Side-chain substitutions in a minibinder against a putative DnaT-like protein

The target is a putative DnaT-like domain-containing protein from Pseudomonadota.

Target sequence: MAGYGTNEGFAAWLADNGYAMPDSAPAPGVLRQRASVYVDGLYYDRFPGRPAGGAAQDRQWPRAVAVDRYGHALDDVTVPQRVIDASYQAAWIEAQNPGTLATTYTPGQNKVLTEVKGIKWEVVGNANADRAMVPVSTAVEALLAPILTPANIPAVLVV

Starting sequence of the 63-residue minibinder: QNYLNDPFFMILYLLARKYGFTLYDVYRYYKNYGKEKSFKAFFKVFDDEDDKKELEKFYKENQ

Predicted starting complex, target first:
């Protein structure tokens, strides 16, 4: 299953950002696939609307009846450039240290949680002590922010 | 705008939630695009003919 964007678009994005692909990096298609799984898996419950193809659609984008933070409808046949660019950002992170997007950290280990190269560790699931933490890229999140629903919807908007 | 007093909005949400849309999804689209465009957008997405007929009935009744 192909990731968001294209290998050619990823290469252009790297060049535009002045990033160099490491010699030992996985193939661009593999990187984009891992990145797309990461973006979808981490953000699906904050994406507006629903997948346009329903249960038959493997990726979260394109989406039906999706409205961005500025009130603009996103079309239901294309993947927004911001999603594509966020996947390229994640792909480049994976290229630098393969396996990074899939790592988890169990609370209680002797590891200092710090933001390194724009990576933060956030809790997944409930607040129990045994839950895992996953890496969150501040750069990836910044690219997605205009299309993400707010984490805490005010009660007045529900009425 | 109090959408709880809008009978078309309420029926739209009750049908749309069957398809995985949140109240916030329906609210944002309805607020920004209005009744007619919301009817068209959700009618396209619904795949149960009974849901489509019910949405259309309430749309016509609430013109």
């Amino acid at each position: 299953m192909a990731g968001y964007g294209t290998n050619e678009g990823f290469a252009a994005w790297l060049a535009d950002n002045g990033y160099a692909m490491p010699d030992s990096a996985p193939a661009p298609g593999v990187l984009r696939q891992r990145a797309s799984v990461y973006v979808d898996g981490l953000y699906y419950d904050r994406f507006p609307g629903r997948p346009a193809g329903g249960a038959a659609q493997d990726r979260q984008w394109p989406r039906a009846v999706a409205v961005d933070r500025y009130g603009h409808a996103l079309d239901d046949v294309t993947v927004p450039q911001r999603v594509i660019d966020a996947s390229y950002q994640a792909a480049w992170i994976e290229a630098q240290n393969p396996g990074t997007l899939a790592t988890t950290y169990t609370p209680g280990q002797n590891k200092v949680l710090t933001e390194v190269k724009g990576i933060k560790w956030e809790v997944v699931g409930n607040a129990n002590a045994d839950r895992a933490m996953v890496p969150v890229s501040t750069a990836v999140e910044a690219l997605l922010a205009p299309i993400l629903t707010p984490a805490n919807i005010p009660a007045v908007l529900v009425v | 705008q109090n959408y709880l007093n809008d009978p078309f909005f309420m029926i739209l949400y009750l049908l749309a939630r069957k398809y995985g849309f949140t109240l916030y999804d329906v609210y944002r689209y309805y607020k920004n695009y209005g009744k007619e465009k919301s009817f068209k957008a959700f009618f396209k997405v619904f795949d149960d003919e009974d849901d489509k007929k019910e949405l259309e009935k309430f749309y016509k009744e609430n013109q």

All structures, and all verdicts on whether a change strengthens, weakens or maintains binding, are computed rather than measured.

Round 1. The mutant is arginine 28 to methionine, in the binder's second helix, and its predicted classification is affinity-enhancing. Arg28 lies against target Val67 and hydrogen-bonds to the backbone of target Asp68 and Arg69. Methionine gives up those bonds but keeps the Val67 contact, while binder Asp25 gains packing against target Pro48, and binder Val45 against target Val65. A flexible, nonpolar side chain may suit Val67 better and let the neighboring residues settle closer. This variant becomes the parent sequence.

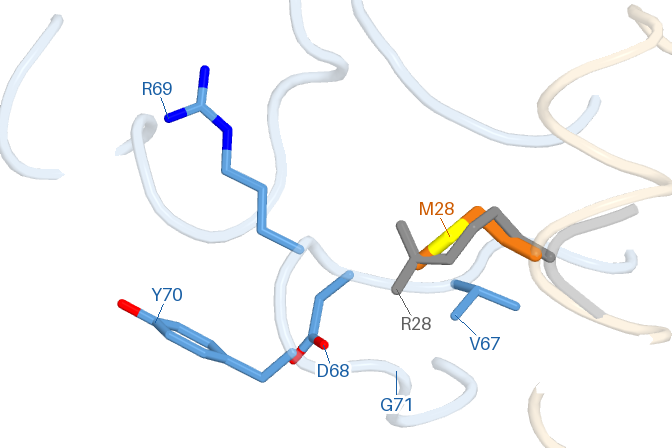
Arginine 28 to methionine, with the old side chain in gray, the new one in orange and target residues Val67 through Gly71 in blue. The close-ups each come from a single predicted structure, whose polar contacts are dashed; the text goes by what most predictions agree on, which may be fewer bonds.

Round 2. Leucine 4 to methionine in the binder, when compared with the parent sequence, produces equivalent predicted binding. Leu4, in the loop at the amino terminus, has no consistent contact with the target in the parent, and methionine only grazes target Leu157. The position seems too peripheral for this mild exchange to matter, and leucine stays.

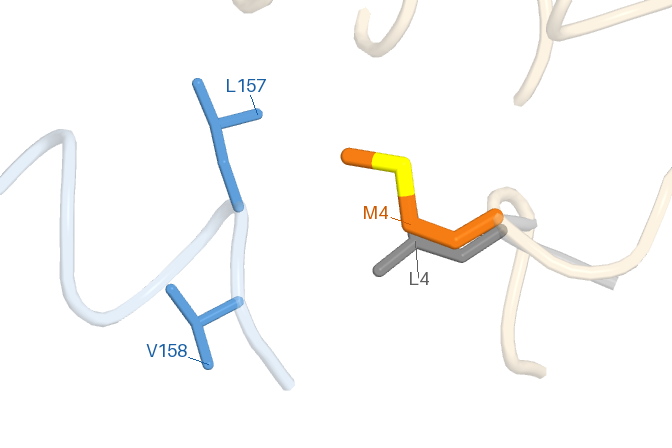
Leucine 4 to methionine, shown with target Leu157 and Val158.

Round 3. What tyrosine 29 to glutamate does, in the model, is reduce binding. From the binder's second helix, Tyr29 covers both Val65 and Val67 of the target, whereas glutamate reaches only Val65. Binder Asp25 also loses its contact with target Pro48. A charged carboxylate is probably a poor replacement for a broad ring over these nonpolar side chains, and the substitution is discarded.

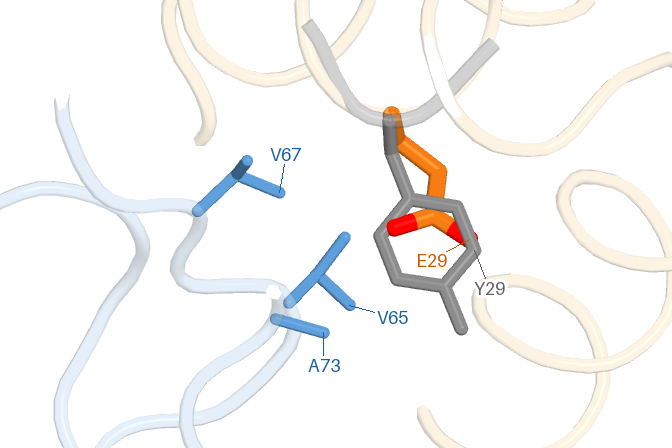
Tyrosine 29 to glutamate, shown with target Val65, Val67 and Ala73.

Round 4. The predicted outcome of tyrosine 19 to glutamine, in the binder's first helix, is no real change in binding. Both residues make a backbone hydrogen bond with target Arg50, but glutamine replaces the ring's packing against that arginine with further hydrogen bonding. Arg50 also gains a backbone hydrogen bond with binder Val45 and a salt bridge with binder Asp47, and binder Leu4 meets target Val158. These additions may simply offset the lost packing. The parent keeps Tyr19.

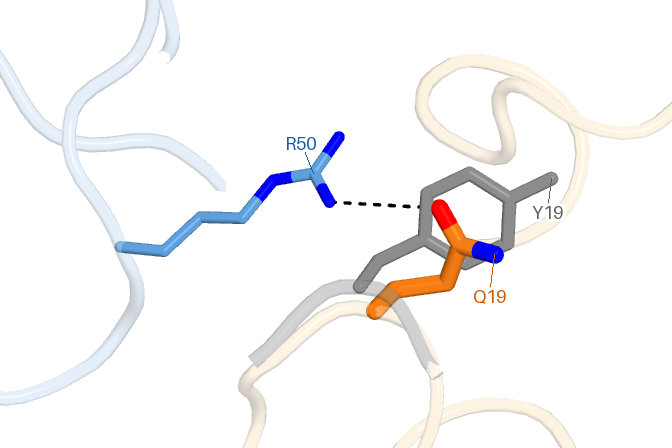
Tyrosine 19 to glutamine, shown with target Arg50.

Round 5. Phenylalanine 21 to leucine is classified by the prediction as affinity-enhancing. The residue sits in the loop between the binder's first and second helices, and both side chains rest against target Gly49, Arg50 and Val65. Since the partners are the same, the contacts do not explain the gain, although the smaller, branched leucine may fit the space more comfortably. Leu21 joins Met28 in the parent sequence.

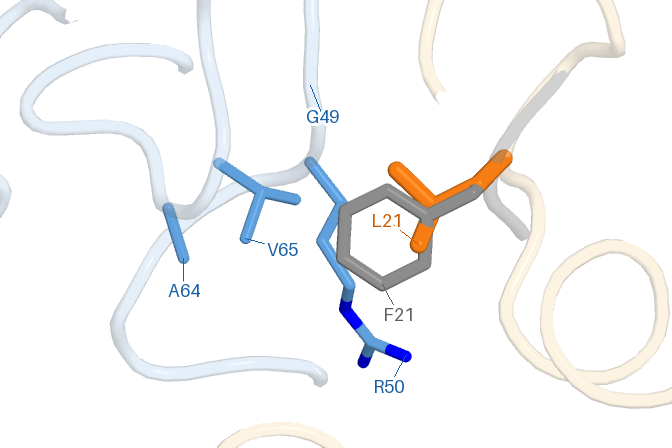
Phenylalanine 21 to leucine, shown with target Gly49, Arg50, Ala64 and Val65.

Round 6. Set against the new parent, tyrosine 27 to phenylalanine gives about the same computed binding. Without its hydroxyl, this ring on the binder's second helix shifts from target Val158 to Leu157, and binder Asp25 loses its packing with target Pro48. The ring still finds a nonpolar partner, which suggests that the hydroxyl is dispensable. Tyr27 is retained.

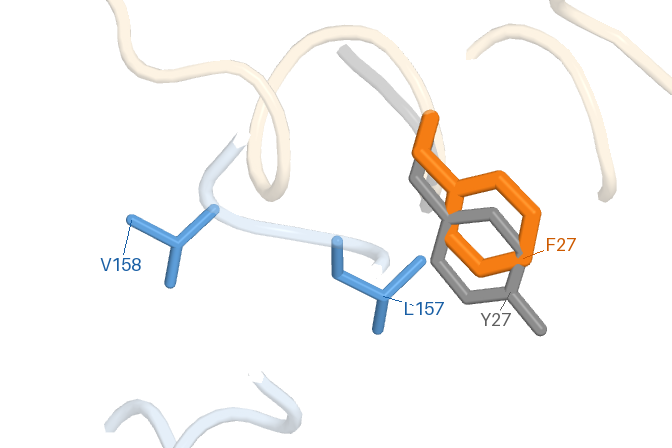
Tyrosine 27 to phenylalanine, shown with target Leu157 and Val158.

Round 7. What aspartate 25 to glutamine does is sharply reduce predicted binding. Asp25, in the binder's second helix, touches target Pro48 and hydrogen-bonds to the backbone of target Gly49. Glutamine keeps the proline contact but bonds to the backbone of target Phe47 instead. A short carboxylate is well suited to accepting a bond from a backbone amide, and the longer, neutral side chain apparently cannot reproduce that arrangement. Asp25 stays.

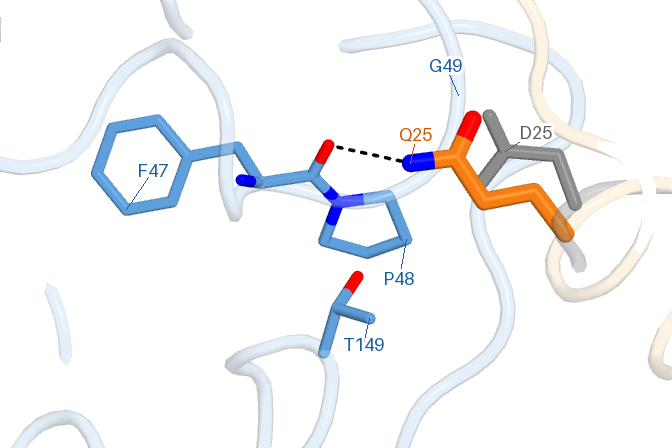
Aspartate 25 to glutamine, shown with target Phe47, Pro48, Gly49 and Thr149.

Round 8. The modelled outcome of tyrosine 33 to lysine is a large loss of binding. Tyr33, late in the binder's second helix, lies against target Ala73 and hydrogen-bonds to its backbone. The lysine variant cannot be placed reliably on the target, so its contacts are unknown. One plausible reading is that a flexible, charged chain cannot supply the flat packing surface of a ring. The parent is unchanged.

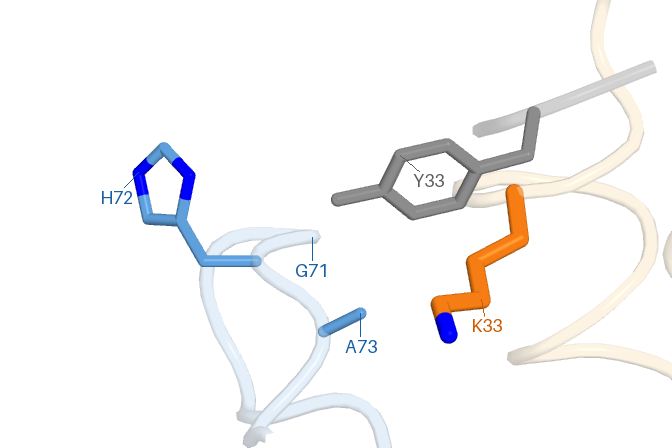
Tyrosine 33 to lysine, with the variant laid onto the parent's pose beside target Gly71, His72 and Ala73.

Round 9. The mutant is again leucine 4 to methionine, now in the parent carrying Leu21, and its predicted classification is affinity-neutral. Binder Leu4 brushes target Val159, while methionine brushes both Leu157 and Val159, and binder Leu23 picks up a contact with target Leu157. Such light touches at the edge of the interface seem to add little, so Leu4 remains.

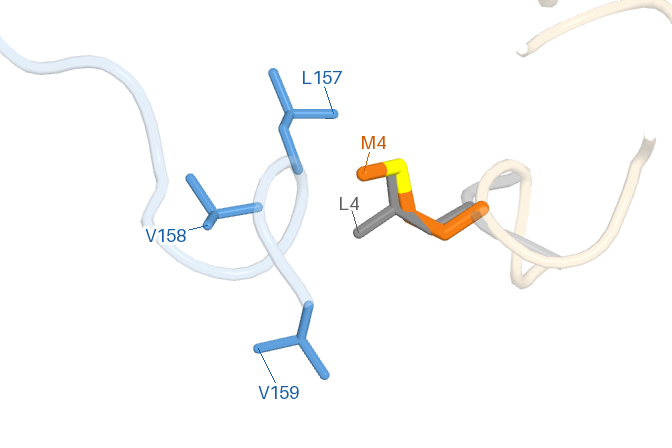
Leucine 4 to methionine, shown with target Leu157, Val158 and Val159.

Round 10. Tyrosine 19 to threonine, when compared with the parent sequence, produces looser predicted binding. The short threonine hardly reaches target Arg50, losing both the packing and the backbone hydrogen bond of binder Tyr19. A new backbone hydrogen bond between binder Val45 and that arginine does not appear to compensate. Taken with the tolerated glutamine, this suggests that position 19 needs enough length to engage Arg50, whether by a ring or a polar group. Tyrosine is kept.

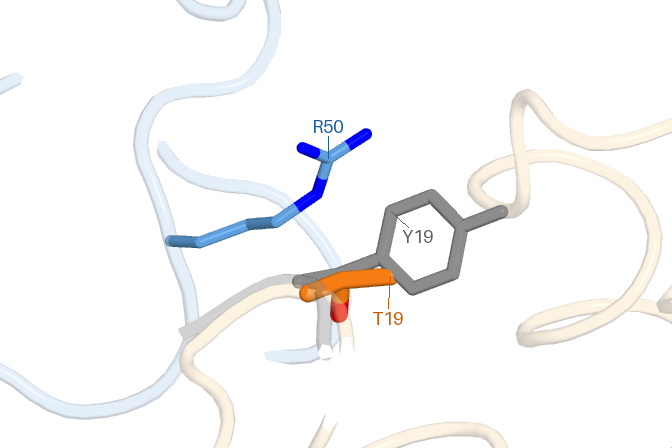
Tyrosine 19 to threonine, shown with target Arg50.

Round 11. The expected effect of tyrosine 27 to arginine is to reduce binding. Binder Tyr27 leans on target Val158, but arginine finds no stable partner, and binder Leu23 loses its own contact with Val158. Since phenylalanine is tolerated here, the target's nonpolar carboxyl-terminal segment probably prefers an uncharged ring to a strongly hydrated guanidinium group. The substitution is not carried forward.

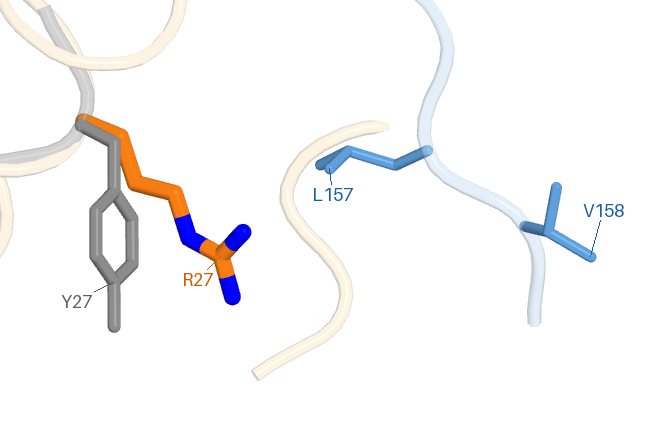
Tyrosine 27 to arginine, shown with target Leu157 and Val158.

Round 12. The outcome of leucine 23 to isoleucine, early in the binder's second helix, is no real change in computed binding. The side chain trades target Val158 for Leu157, and binder Met28 adds a contact with target Arg69. The two isomers are similarly hydrophobic, so the trade is plausibly an even one. The parent keeps Leu23.

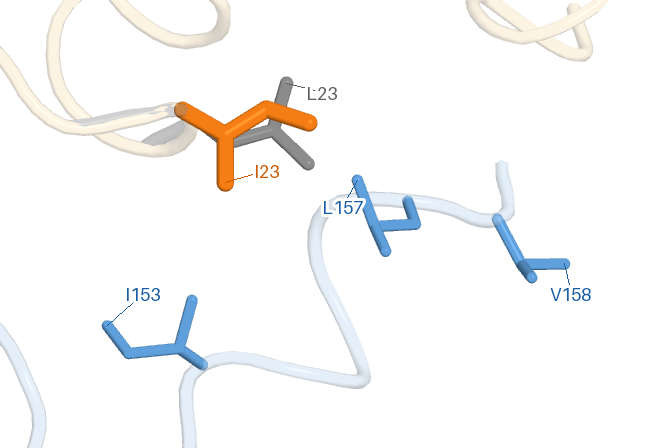
Leucine 23 to isoleucine, shown with target Ile153, Leu157 and Val158.

Round 13. Tyrosine 33 to phenylalanine is classified as affinity-neutral in the prediction. The binder loses its hydrogen bond to the backbone of target Ala73, yet the ring still rests on that residue and now meets target Val67 too. Beside the lysine result, this points to the ring as the important feature, though the added packing may also be making up for the missing bond. Tyr33 remains.

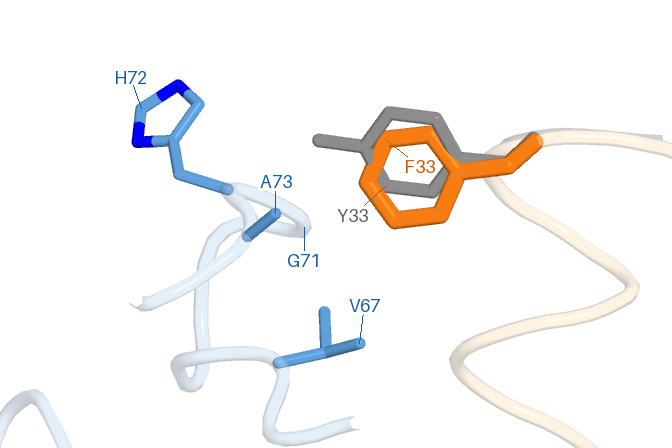
Tyrosine 33 to phenylalanine, shown with target Val67, Gly71, His72 and Ala73.

Round 14. Relative to the parent sequence, asparagine 32 to isoleucine produces much looser modelled binding. Either residue, in the binder's second helix, sits against target Gly71, so the contacts leave the loss unexplained. Glycine presents mostly backbone, which may accommodate a small polar amide better than a bulky, branched hydrocarbon. Asn32 is retained.

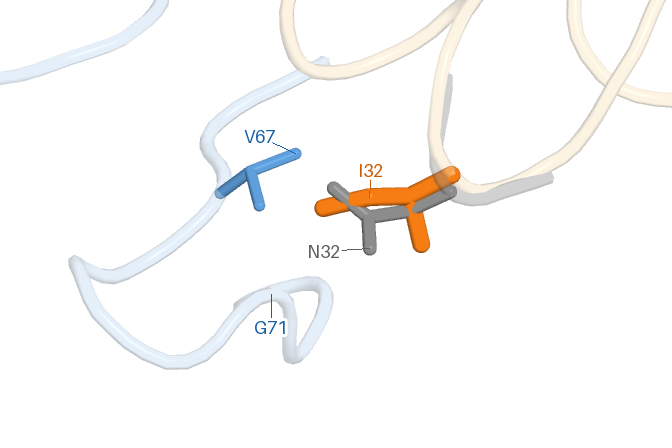
Asparagine 32 to isoleucine, shown with target Val67 and Gly71.

Round 15. What valine 45 to alanine does, in the binder's third helix, is leave predicted binding as it was. Alanine gives up the packing against target Val65 and makes a backbone hydrogen bond with target Arg50. That arginine gains a salt bridge with binder Asp47 but loses its packing with binder Tyr19. The smaller residue seems to allow a rearrangement whose gains and losses balance. Val45 stays.

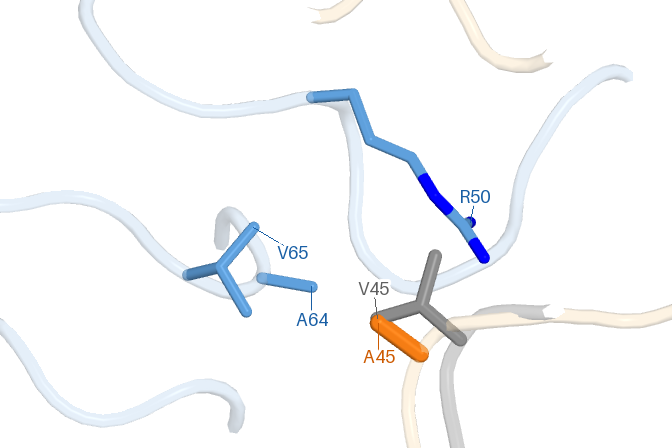
Valine 45 to alanine, shown with target Arg50, Ala64 and Val65.

Round 16. The computed outcome of leucine 23 to glutamine is no appreciable change in binding. Like isoleucine, glutamine at this binder position contacts target Leu157 in place of Val158. That a polar side chain serves about as well as either nonpolar one implies that little depends on hydrophobicity here. The parent is unchanged.

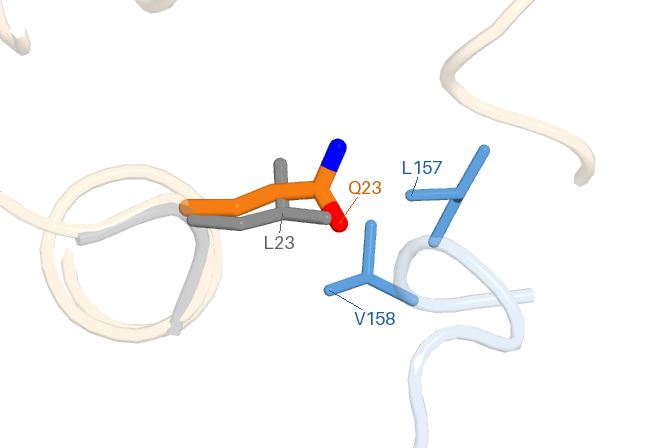
Leucine 23 to glutamine, shown with target Leu157 and Val158.

Round 17. The mutant is phenylalanine 42 to lysine, and its predicted classification is strongly affinity-reducing. Phe42 extends from the binder's third helix to target Val65, which binder Leu21, Tyr29 and Val45 also touch. No dependable model of the complex emerges with lysine. A charge in this nonpolar cluster could disturb the interface, the packing of the binder's own helices, or both. Phe42 is kept.

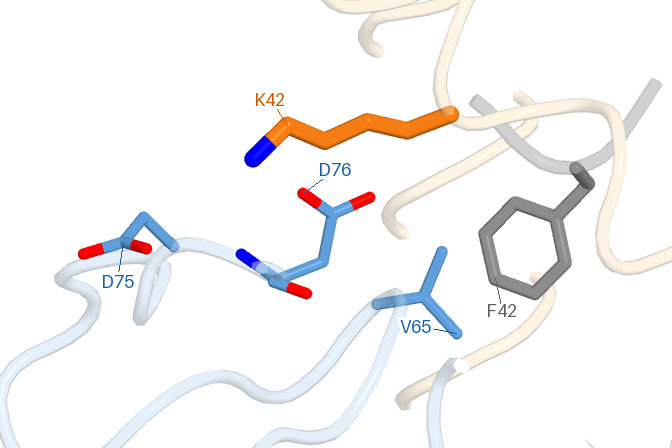
Phenylalanine 42 to lysine, with the variant laid onto the parent's pose beside target Val65, Asp75 and Asp76.

Round 18. Glutamine 1 to arginine, when compared with the parent sequence, is expected to give equivalent binding. The binder's first residue only skims target Val158 and Val159, and arginine makes no lasting contact. Chain ends are often mobile, so there is probably little to lose here. Gln1 remains.

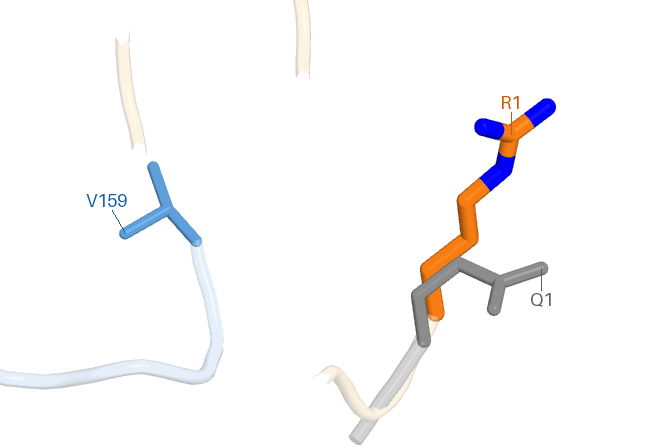
Glutamine 1 to arginine, shown with target Val159.

Round 19. The predicted outcome of valine 45 to glutamine is a large loss of binding. Binder Val45 sits against target Val65, whereas the glutamine variant's placement is too uncertain for contacts to be assigned. Because alanine is tolerated, losing the valine contact is unlikely to be the whole cause. More probably, a longer, polar side chain fits poorly in this confined, nonpolar spot. The substitution is discarded.

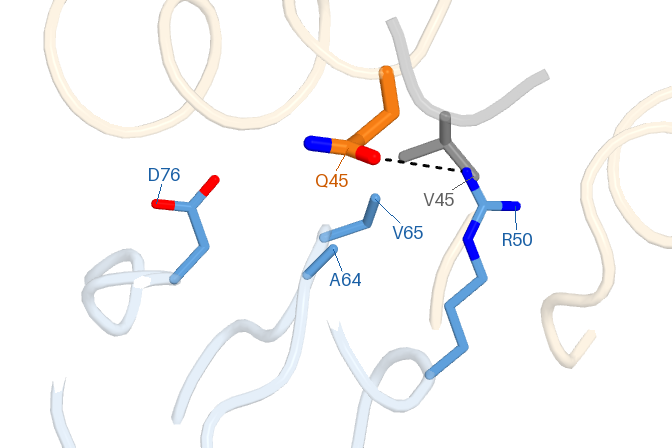
Valine 45 to glutamine, shown with target Arg50, Ala64, Val65 and Asp76.

The best design overall carries arginine 28 to methionine and phenylalanine 21 to leucine. Its interface is modelled with confidence, and it is predicted to bind far better than the starting design.

Final sequence: QNYLNDPFFMILYLLARKYGLTLYDVYMYYKNYGKEKSFKAFFKVFDDEDDKKELEKFYKENQ

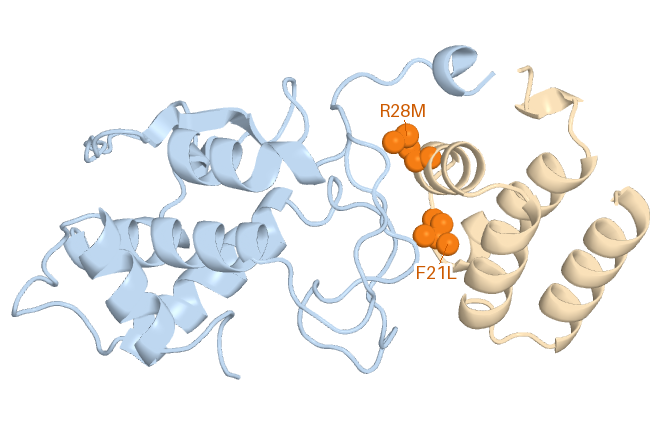
The whole final complex, with the target in pale blue, the binder in pale orange and the substituted side chains, Leu21 and Met28, as orange spheres.

Against this target, the predictions favor a binder that covers the loop residues Val65 and Val67 with nonpolar or aromatic side chains. Binder Leu21, Tyr29, Phe42 and Val45 gather around the first valine, and Met28 and Tyr29 meet the second. Leucine is preferred to phenylalanine at position 21, and methionine to arginine at 28, even at the cost of hydrogen bonds. Position 45 suits a small residue such as valine or alanine, and position 33 an aromatic ring against target Ala73, with or without a hydroxyl.

Around this patch, the predictions favor keeping binder Asp25, which bonds to the backbone of target Gly49, and binder Asn32 beside target Gly71. Binder position 19 does best with a side chain long enough to engage target Arg50, and position 27 with a ring near target Leu157 and Val158. Binder Tyr24, against target Thr149, Pro150 and Ile153, and the salt bridge from binder Lys44 to target Asp76 appear in both the starting and final models, but their importance is untested. Binder positions 1, 4 and 23 accept the substitutions tried without benefit. The choices to avoid, as far as the predictions go, are the charged residues tried at binder positions 27, 28, 29, 33 and 42, threonine at 19, isoleucine at 32, and glutamine at 25 or 45.